A binder to this DUF7352 domain-containing protein from Oceanospirillaceae faces a chemically mixed site. Nonpolar side chains on its strands lie among charged and hydroxyl-bearing ones, beside a loop rich in serine and glutamate. The problem is to cover the former while giving the polar groups suitable partners.

Target sequence: MKAIHKYRLEASESLSILHLRQGFRIVRFEYLVAERGLFLWVEEPLRADIPQVEVAFKVALTGKPVAMHYEYRDTALDPFGGEGYHLYQVKEKAAYQALQPAA

Starting antibody Fv: VH: DVKLVESGGGLVKLGGSLKLSCAASGFTFLIYDLSWVRQTPEKRLELVAVIKAEDGKTYYPDTVKGRFTISRDNAQNTLYLQMSSLKSEDTALYYCARAPHNGVWFVDYWGQGTTLTVSS VL: DVVMTQTPLSLPVSLGDQASISCRSSQSLLSKNGIQTLHWYLQKPGQSPKLLIYKATERFSGVPDRFSGSGSGTDFTLKISRVEAEDLGVYFCSQSIGNTLTFGGGTKLEIK

Computed backbone of the complex, before any changes:
């Protein structure tokens, strides 16, 4: 079995960290006016034997730099202006996985 | 489990220096912002320093700015606090703290603390 | 600077009572992104602080549902529906608007 879960994210100077089941899939990244926030929908396996992993995201404003190895995933637009929120996944997993085993 | 273990506290003379360490385990160290928070003898909690994961930028309140330096070693999973020009008001229990960011900056896990006592 | 004021300073209770702790800030803690940047911690005797509630209303992992947070802007409340012995200790609120982190003075929850 699998389900889509909803997570609140923020545009900030820091990484957003989620605990997601391995095999997750990003479905949608949107700004919701009614909730005044950025949200990420993620499809995840529900099997108990599938481990959770730490997944880091950067939400960057248009024109703000991100590291070259971050993987672009989606963009959410402010419905009232030209502001774009760009979602990147931190993809140095091989390097940091070698230093830190999954919890 | 998330584990943060501080060390290096002790008795130091006014104007002296001391370096605290925090050994971290149970999480992916390099992706978390980290901090030092102290608890005074009056039990007040005060932020001492923050270091960001992504760019290594640091933040200090005015009470310690210029005297304290936070640093991290991602290869050793260790957080440091270098303290100099110590004052009596720096006497406190110093906690290593993990500071994830999910839209706001907050501390989610604390170490046990290491005590600094500044004497005349 | 943001000033955090907690009341009461001491809250004597009997086990099983409801308890309510207030935190007030000198300025709004609502972030540009619509988040209440207010958090609650419990420090049990002889222990380090532990996170209970973040973003005013979100229970941290492993926190029982008898703890609830509410409020917005400058006025926030932590409620404990039925106090248990393990809930005794000092409760701190904190704010994290901008790049600052400041704490309230604490509320000691203790047995009558």

Binder residues carry the prefix H: or L: for the heavy or light chain, numbered sequentially along each; unprefixed residues belong to the target. Every structure here is computed, and each effect on binding reflects a prediction model's assessment of the interface rather than a measurement. Each mutant is compared with the parent, the best design up to that point.

## Mutant 1

Two swaps are combined, H:aspartate 33 to asparagine and H:glutamate 54 to leucine. In the parent, H:Asp33 hydrogen-bonds to Ser14, while H:Glu54 lies against Leu15, forms a salt bridge with Lys58 and hydrogen-bonds to Tyr70. Applied to the parent, the pair is predicted to disfavor binding. No reliable pose emerges. Leucine cannot keep the polar bonds of H:Glu54, a plausible cost, but the swaps cannot be judged separately.

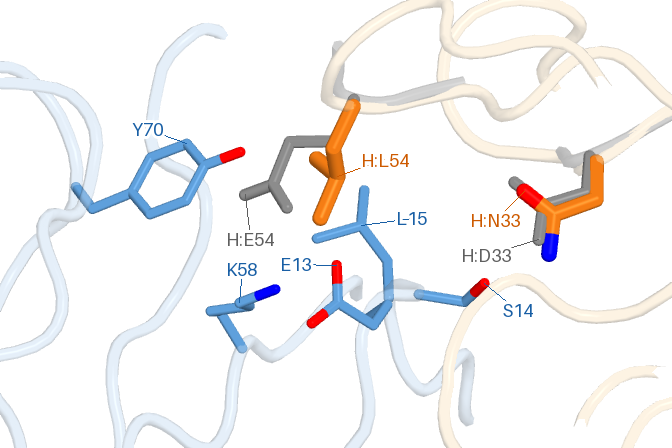
H:Asp33 to asparagine and H:Glu54 to leucine, overlaid on the parent's pose near Ser14, Lys58 and Tyr70, with old side chains gray, new ones orange and target residues blue. Only one of the repeated predictions is pictured each time, with dashes for its possible hydrogen bonds; a bond that most other predictions lack is treated as absent in the text.

## Mutant 2

The swap H:lysine 52 to alanine shortens a CDR-H2 residue that rests against Glu13. Once alanine is in the sequence, affinity is expected to be lower. The model cannot place this mutant confidently. Alanine presumably lacks both the reach and the positive charge that suit this acidic loop.

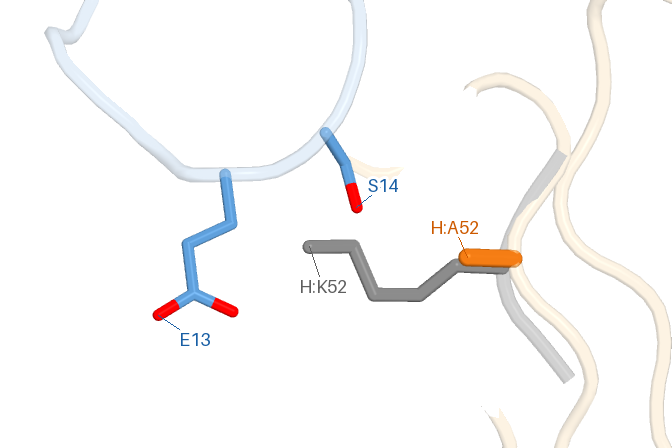
H:Lys52 to alanine, shown with Glu13 and Ser14.

## Mutant 3

In CDR-H1, H:threonine 28 to tyrosine replaces a residue that touches Tyr96 and hydrogen-bonds to the target's Glu54 through backbone and side chain. According to the prediction, tyrosine makes the binder worse at holding the target. The pose is uncertain; the much longer side chain probably cannot put its hydroxyl where threonine's sits.

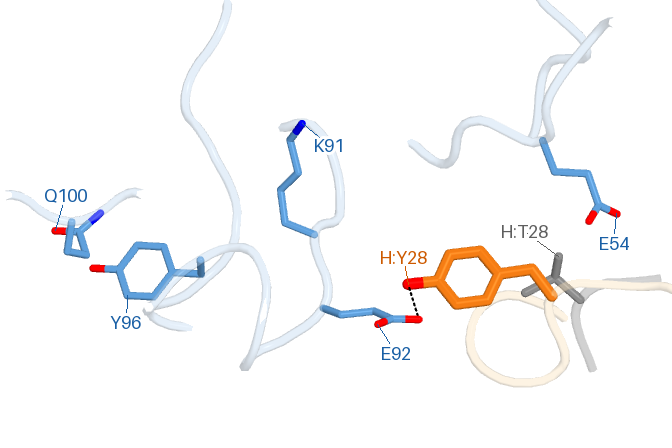
H:Thr28 to tyrosine, near the target's Glu54, Glu92 and Tyr96.

## Mutant 4

The swap H:glycine 103 to aspartate adds charge to CDR-H3, where glycine grazes Glu10. Modeling suggests that the binder loses affinity for the target. No dependable arrangement is found, and repulsion between the new carboxylate and Glu10 is a likely cause.

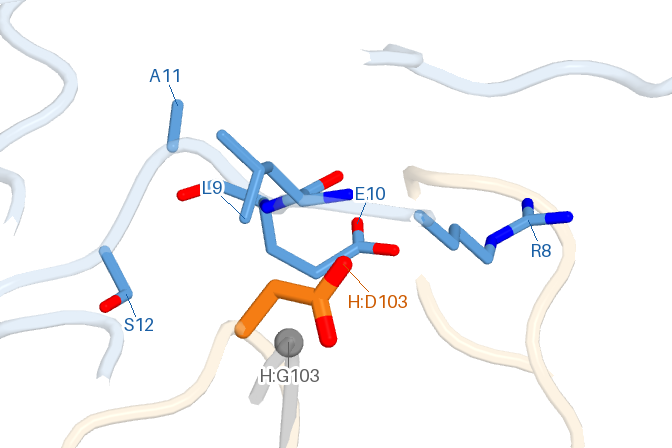
H:Gly103 to aspartate, overlaid on the parent's pose beside Arg8, Glu10 and Ser12.

## Mutant 5

With H:lysine 52 to asparagine, the residue lying against Glu13 becomes a neutral amide. Carrying asparagine, the antibody is probably a weaker binder than the parent. Its placement is again unresolved. Taken with alanine, this suggests that lysine's length or charge matters and that polarity alone is insufficient.

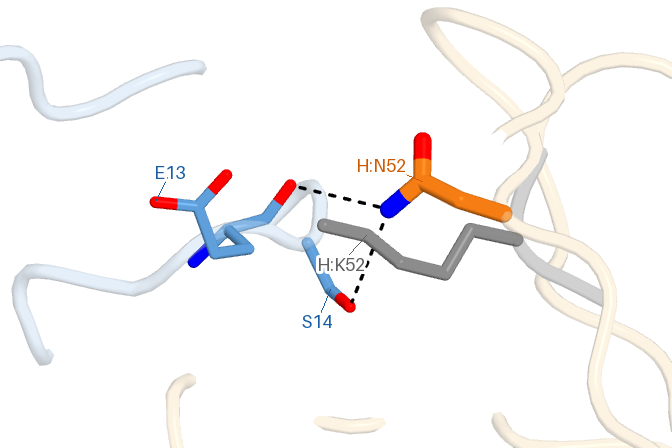
H:Lys52 to asparagine, shown with Glu13 and Ser14.

## Mutant 6

The swap H:phenylalanine 27 to threonine removes a CDR-H1 ring that only brushes the target's Glu54. Applied to the parent, it disfavors binding in the model. No trustworthy pose results. So marginal a contact does not explain the loss; the ring may instead support the shape of its own loop.

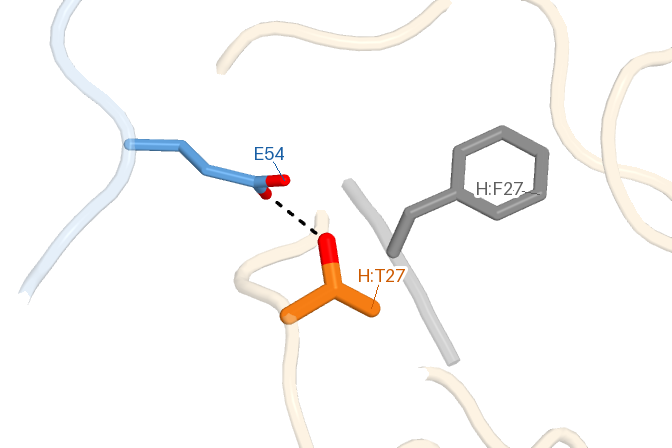
H:Phe27 to threonine, beside the target's Glu54.

## Mutant 7

H:glutamate 54 to arginine reverses the charge of the residue that meets Leu15, Lys58 and Tyr70. With arginine in the sequence, predicted affinity is lower. The complex is poorly defined, plausibly because a salt bridge to Lys58 gives way to like charges facing each other.

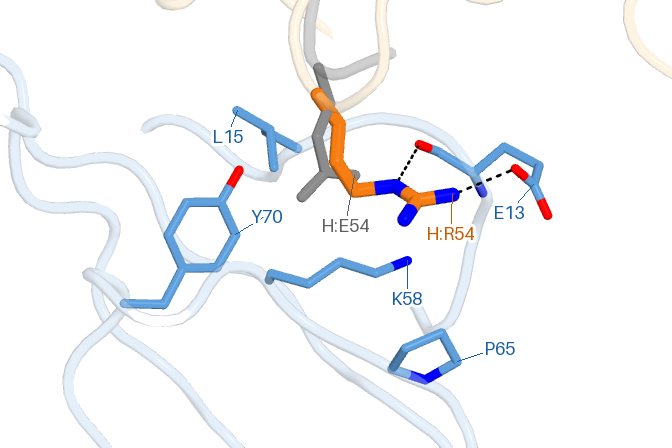
H:Glu54 to arginine, among Leu15, Lys58 and Tyr70.

## Mutant 8

Here H:glutamate 54 to aspartate accompanies L:glycine 98 to threonine. The glutamate engages Leu15, Lys58 and Tyr70, whereas the CDR-L3 glycine makes no lasting target contact. According to the prediction, the pair makes the binder better at holding the target, and both swaps are carried forward.

H:Asp54 keeps the packing, salt bridge and hydrogen bond, and L:Thr98 stays off the target. Elsewhere, H:Thr28 settles against the target's Glu54, and L:Ile35 loses its packing on Arg8. The shorter acid may hold its partners with less flexibility, or threonine may steady its loop, but neither swap can be credited alone.

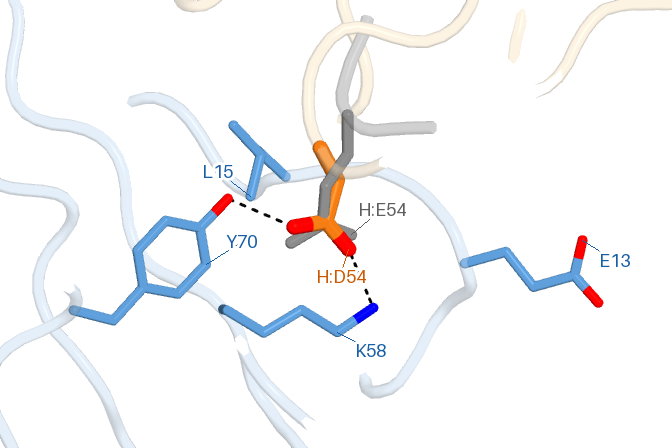
H:Glu54 to aspartate, among Leu15, Lys58 and Tyr70.

## Mutant 9

The swap H:glycine 103 to leucine introduces nonpolar bulk where glycine skims Glu10 and Ser12. Modeling suggests a large loss of affinity. The mutant has no convincing pose, so contacts offer no explanation; CDR-H3, as arranged in this parent, may accommodate leucine poorly.

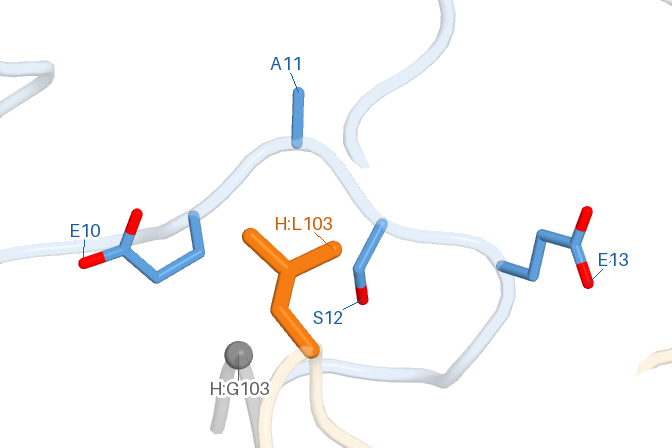
H:Gly103 to leucine, overlaid on the parent's pose near Glu10 and Ser12.

## Mutant 10

H:tyrosine 32 to aspartate replaces a CDR-H1 ring that lies against Ile17 and the target's Glu54, hydrogen-bonding to the latter. Carrying aspartate, the antibody is predicted to be a far weaker binder than the parent. The model settles on no firm pose. Aspartate offers Ile17 little nonpolar surface and probably repels the glutamate.

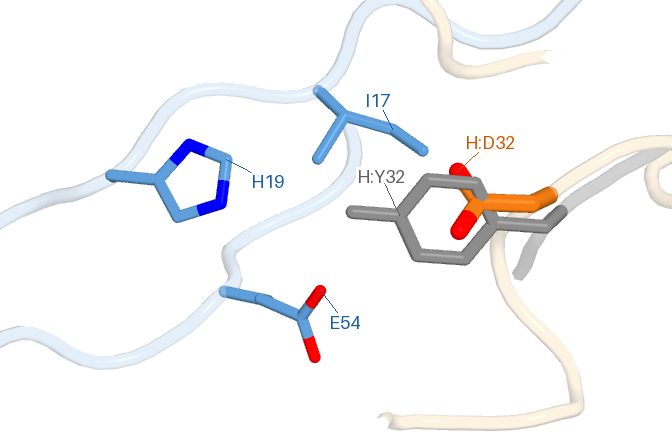
H:Tyr32 to aspartate, overlaid on the parent's pose near Ile17, His19 and the target's Glu54.

## Mutant 11

The swap H:proline 100 to phenylalanine alters a CDR-H3 residue with no persistent target contact. Applied to the parent, it favors binding in the prediction, and the mutant becomes the new parent.

The ring packs against Ile17 and His19, while neighboring H:His101 gains packing and a hydrogen bond with Glu10; H:Thr28 gives up its packing on the target's Glu54. Phenylalanine likely covers strand surface that proline cannot reach, and removing proline's backbone constraint may let the loop adjust.

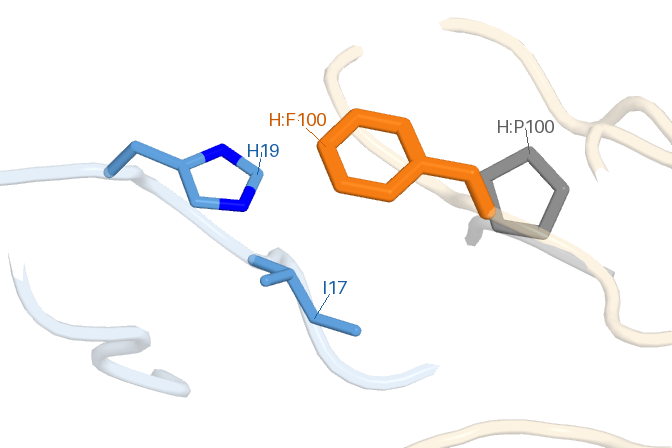
H:Pro100 to phenylalanine, beside Ile17 and His19.

## Mutant 12

H:tyrosine 32 to leucine puts a purely nonpolar side chain in place of the ring that contacts Ile17 and hydrogen-bonds to the target's Glu54. Once leucine is present, affinity is expected to be much lower.

Leucine still touches Ile17 but leaves the glutamate. H:Thr28 also loses its hydrogen bonds to that acid, and H:His101 its bond to the Leu15 backbone. Nonpolar packing alone appears inadequate here.

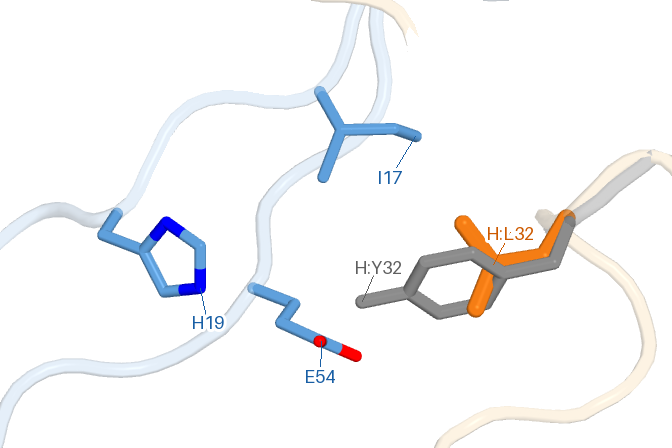
H:Tyr32 to leucine, near Ile17, His19 and the target's Glu54.

## Mutant 13

The swap H:aspartate 33 to threonine changes the hydrogen-bond partner of Ser14. According to the prediction, it makes the binder worse at holding the target.

Threonine makes no stable contact, and the pose shifts. H:His101 leaves Glu10 and H:Asp54 loses its packing on Tyr70, although some new packing appears, including H:His101 against Ile17. The carboxylate's bond to Ser14 may help keep the loops in register.

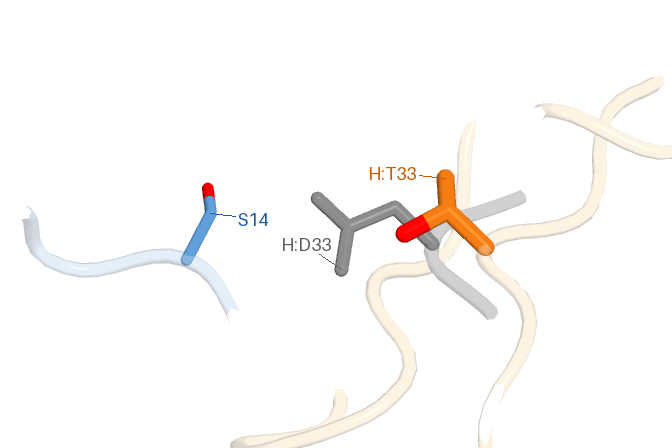
H:Asp33 to threonine, beside Ser14.

## Mutant 14

In CDR-L1, L:isoleucine 35 to aspartate places an acid at a position lightly touching Arg8. Modeling suggests that the binder retains about the same affinity, and the parent is kept. Aspartate forms no lasting contact with the target, though L:Asn33 gains a hydrogen bond to Arg8. The position seems too peripheral for complementary charge to help.

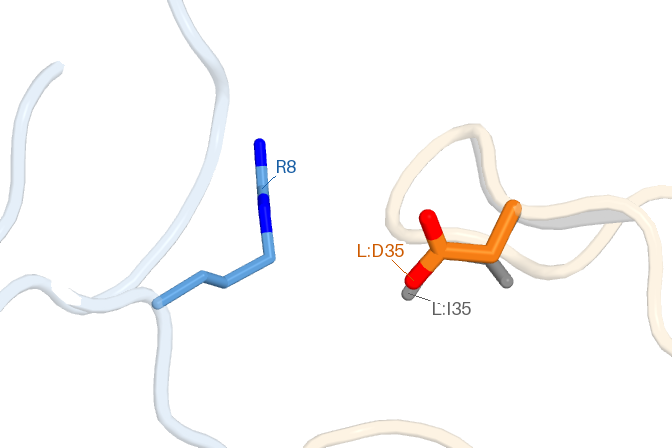
L:Ile35 to aspartate, beside Arg8.

## Mutant 15

H:tyrosine 32 to lysine substitutes a flexible cation for the ring between Ile17 and the target's Glu54. Carrying lysine, the antibody is predicted to bind about as well as the parent, which is retained.

Lysine packs on Ile17 and forms a salt bridge with the glutamate. H:Thr28 loses its hydrogen bonds there, and H:Ile31 trades Ile17 for Val90 and the same glutamate. Unlike aspartate or leucine, lysine serves both of tyrosine's partners, which probably explains its tolerance.

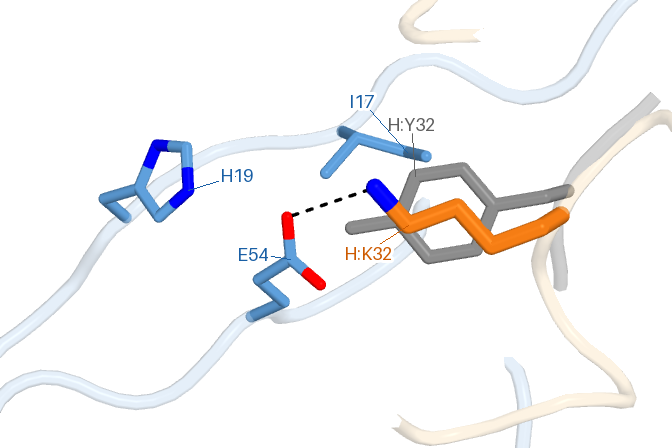
H:Tyr32 to lysine, near Ile17, His19 and the target's Glu54.

## Mutant 16

This mutant combines H:tyrosine 32 to valine with H:histidine 101 to valine. The tyrosine spans Ile17 and the target's Glu54. The histidine packs along Glu10, Ser14 and Leu15, hydrogen-bonding to Glu10 and the backbones of Leu15 and Ile17. Applied to the parent, the pair is predicted to disfavor binding strongly.

H:Val32 scarcely reaches Ile17. H:Val101 packs on Ser14 and Leu15 and pairs its backbone with Leu15 and Ile17, but loses Glu10. Each swap deprives a glutamate of a partner, so either or both may be responsible.

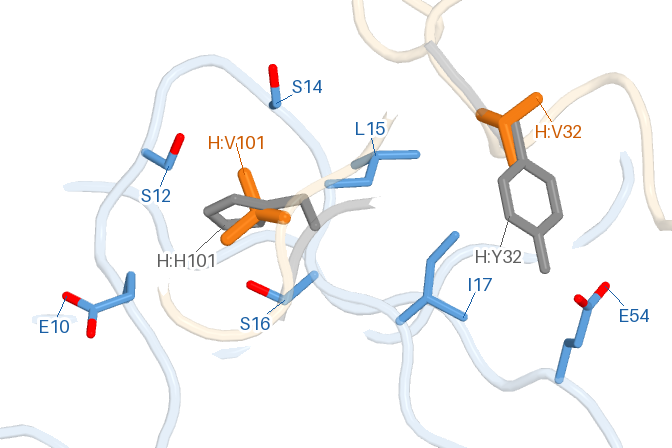
H:Tyr32 to valine and H:His101 to valine, with the target's Glu10, Ser14, Leu15, Ile17 and Glu54.

## Mutant 17

The swap L:asparagine 99 to arginine lengthens a CDR-L3 residue that has no consistent target contact. With arginine in the sequence, computed affinity is essentially unchanged, and the parent stands. A salt bridge does form with Glu13, but its benefit may be offset by the cost of desolvating and ordering both side chains.

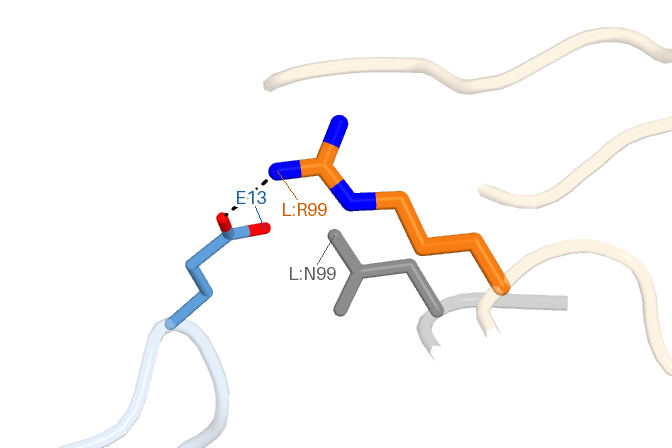
L:Asn99 to arginine, beside Glu13.

## Mutant 18

H:glycine 103 to leucine is now made in the parent bearing H:Phe100, where the glycine just grazes Glu10. According to the prediction, it makes the binder far better at holding the target, and it is kept.

Leucine packs against Arg8, Leu9 and Glu10, probably exploiting the hydrocarbon portions of the charged residues. The same swap is strongly unfavorable in mutant 9, whose parent differs only in having H:Pro100. Phenylalanine, or the removal of proline, therefore seems to position CDR-H3 so that leucine can reach this surface.

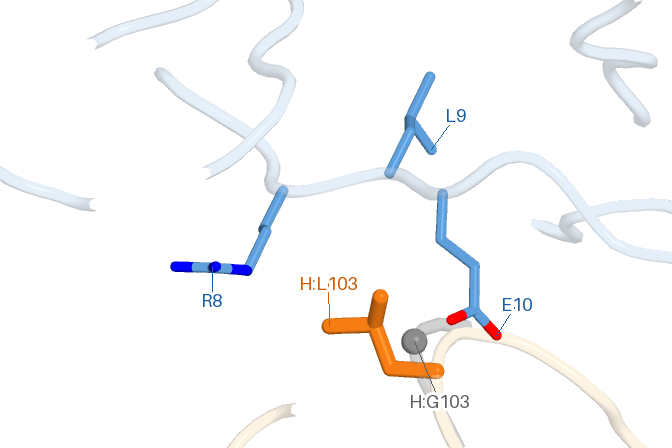
H:Gly103 to leucine, beside Arg8, Leu9 and Glu10.

## The resulting design

Mutant 18 is the best design overall, with a confidently modeled interface and far better predicted binding than the start. It carries H:Asp54, H:Phe100, H:Leu103 and L:Thr98.

Final sequence: VH: DVKLVESGGGLVKLGGSLKLSCAASGFTFLIYDLSWVRQTPEKRLELVAVIKADDGKTYYPDTVKGRFTISRDNAQNTLYLQMSSLKSEDTALYYCARAFHNLVWFVDYWGQGTTLTVSS VL: DVVMTQTPLSLPVSLGDQASISCRSSQSLLSKNGIQTLHWYLQKPGQSPKLLIYKATERFSGVPDRFSGSGSGTDFTLKISRVEAEDLGVYFCSQSITNTLTFGGGTKLEIK

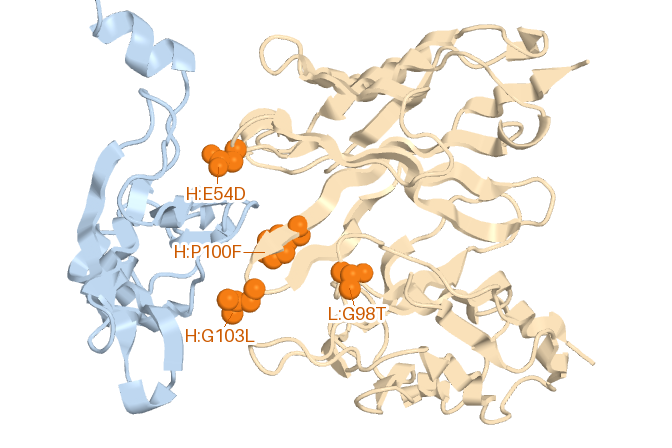
The whole final complex, with the target pale blue, the binder pale orange and side chains that differ from the start as orange spheres.

The predictions favor an interface carried mainly by the heavy chain. Ile17 takes nonpolar cover from H:Ile31, H:Tyr32 and H:Phe100, while H:His101 pairs with the target's backbone and bonds to Glu10. Leucine at H:103 extends the packing toward Arg8 and Leu9, but is favored only alongside H:Phe100.

Around this core, the target's polar groups call for matched partners: an acid at H:54 for Lys58 and Tyr70, and H:Asp33 and H:Lys52 for Ser14. The target's Glu54 is met by H:Thr28, H:Arg98 and H:Tyr32; that last position appears to need both packing and a hydrogen-bond donor, as tyrosine or lysine provides.

The predictions argue against acids at H:32 or H:103, arginine at H:54, purely aliphatic residues at H:32, shortening H:Lys52, enlarging H:Thr28, and threonine in place of H:Phe27 or H:Asp33. Added charges at L:35 and L:99 bring no predicted gain, even when a salt bridge forms.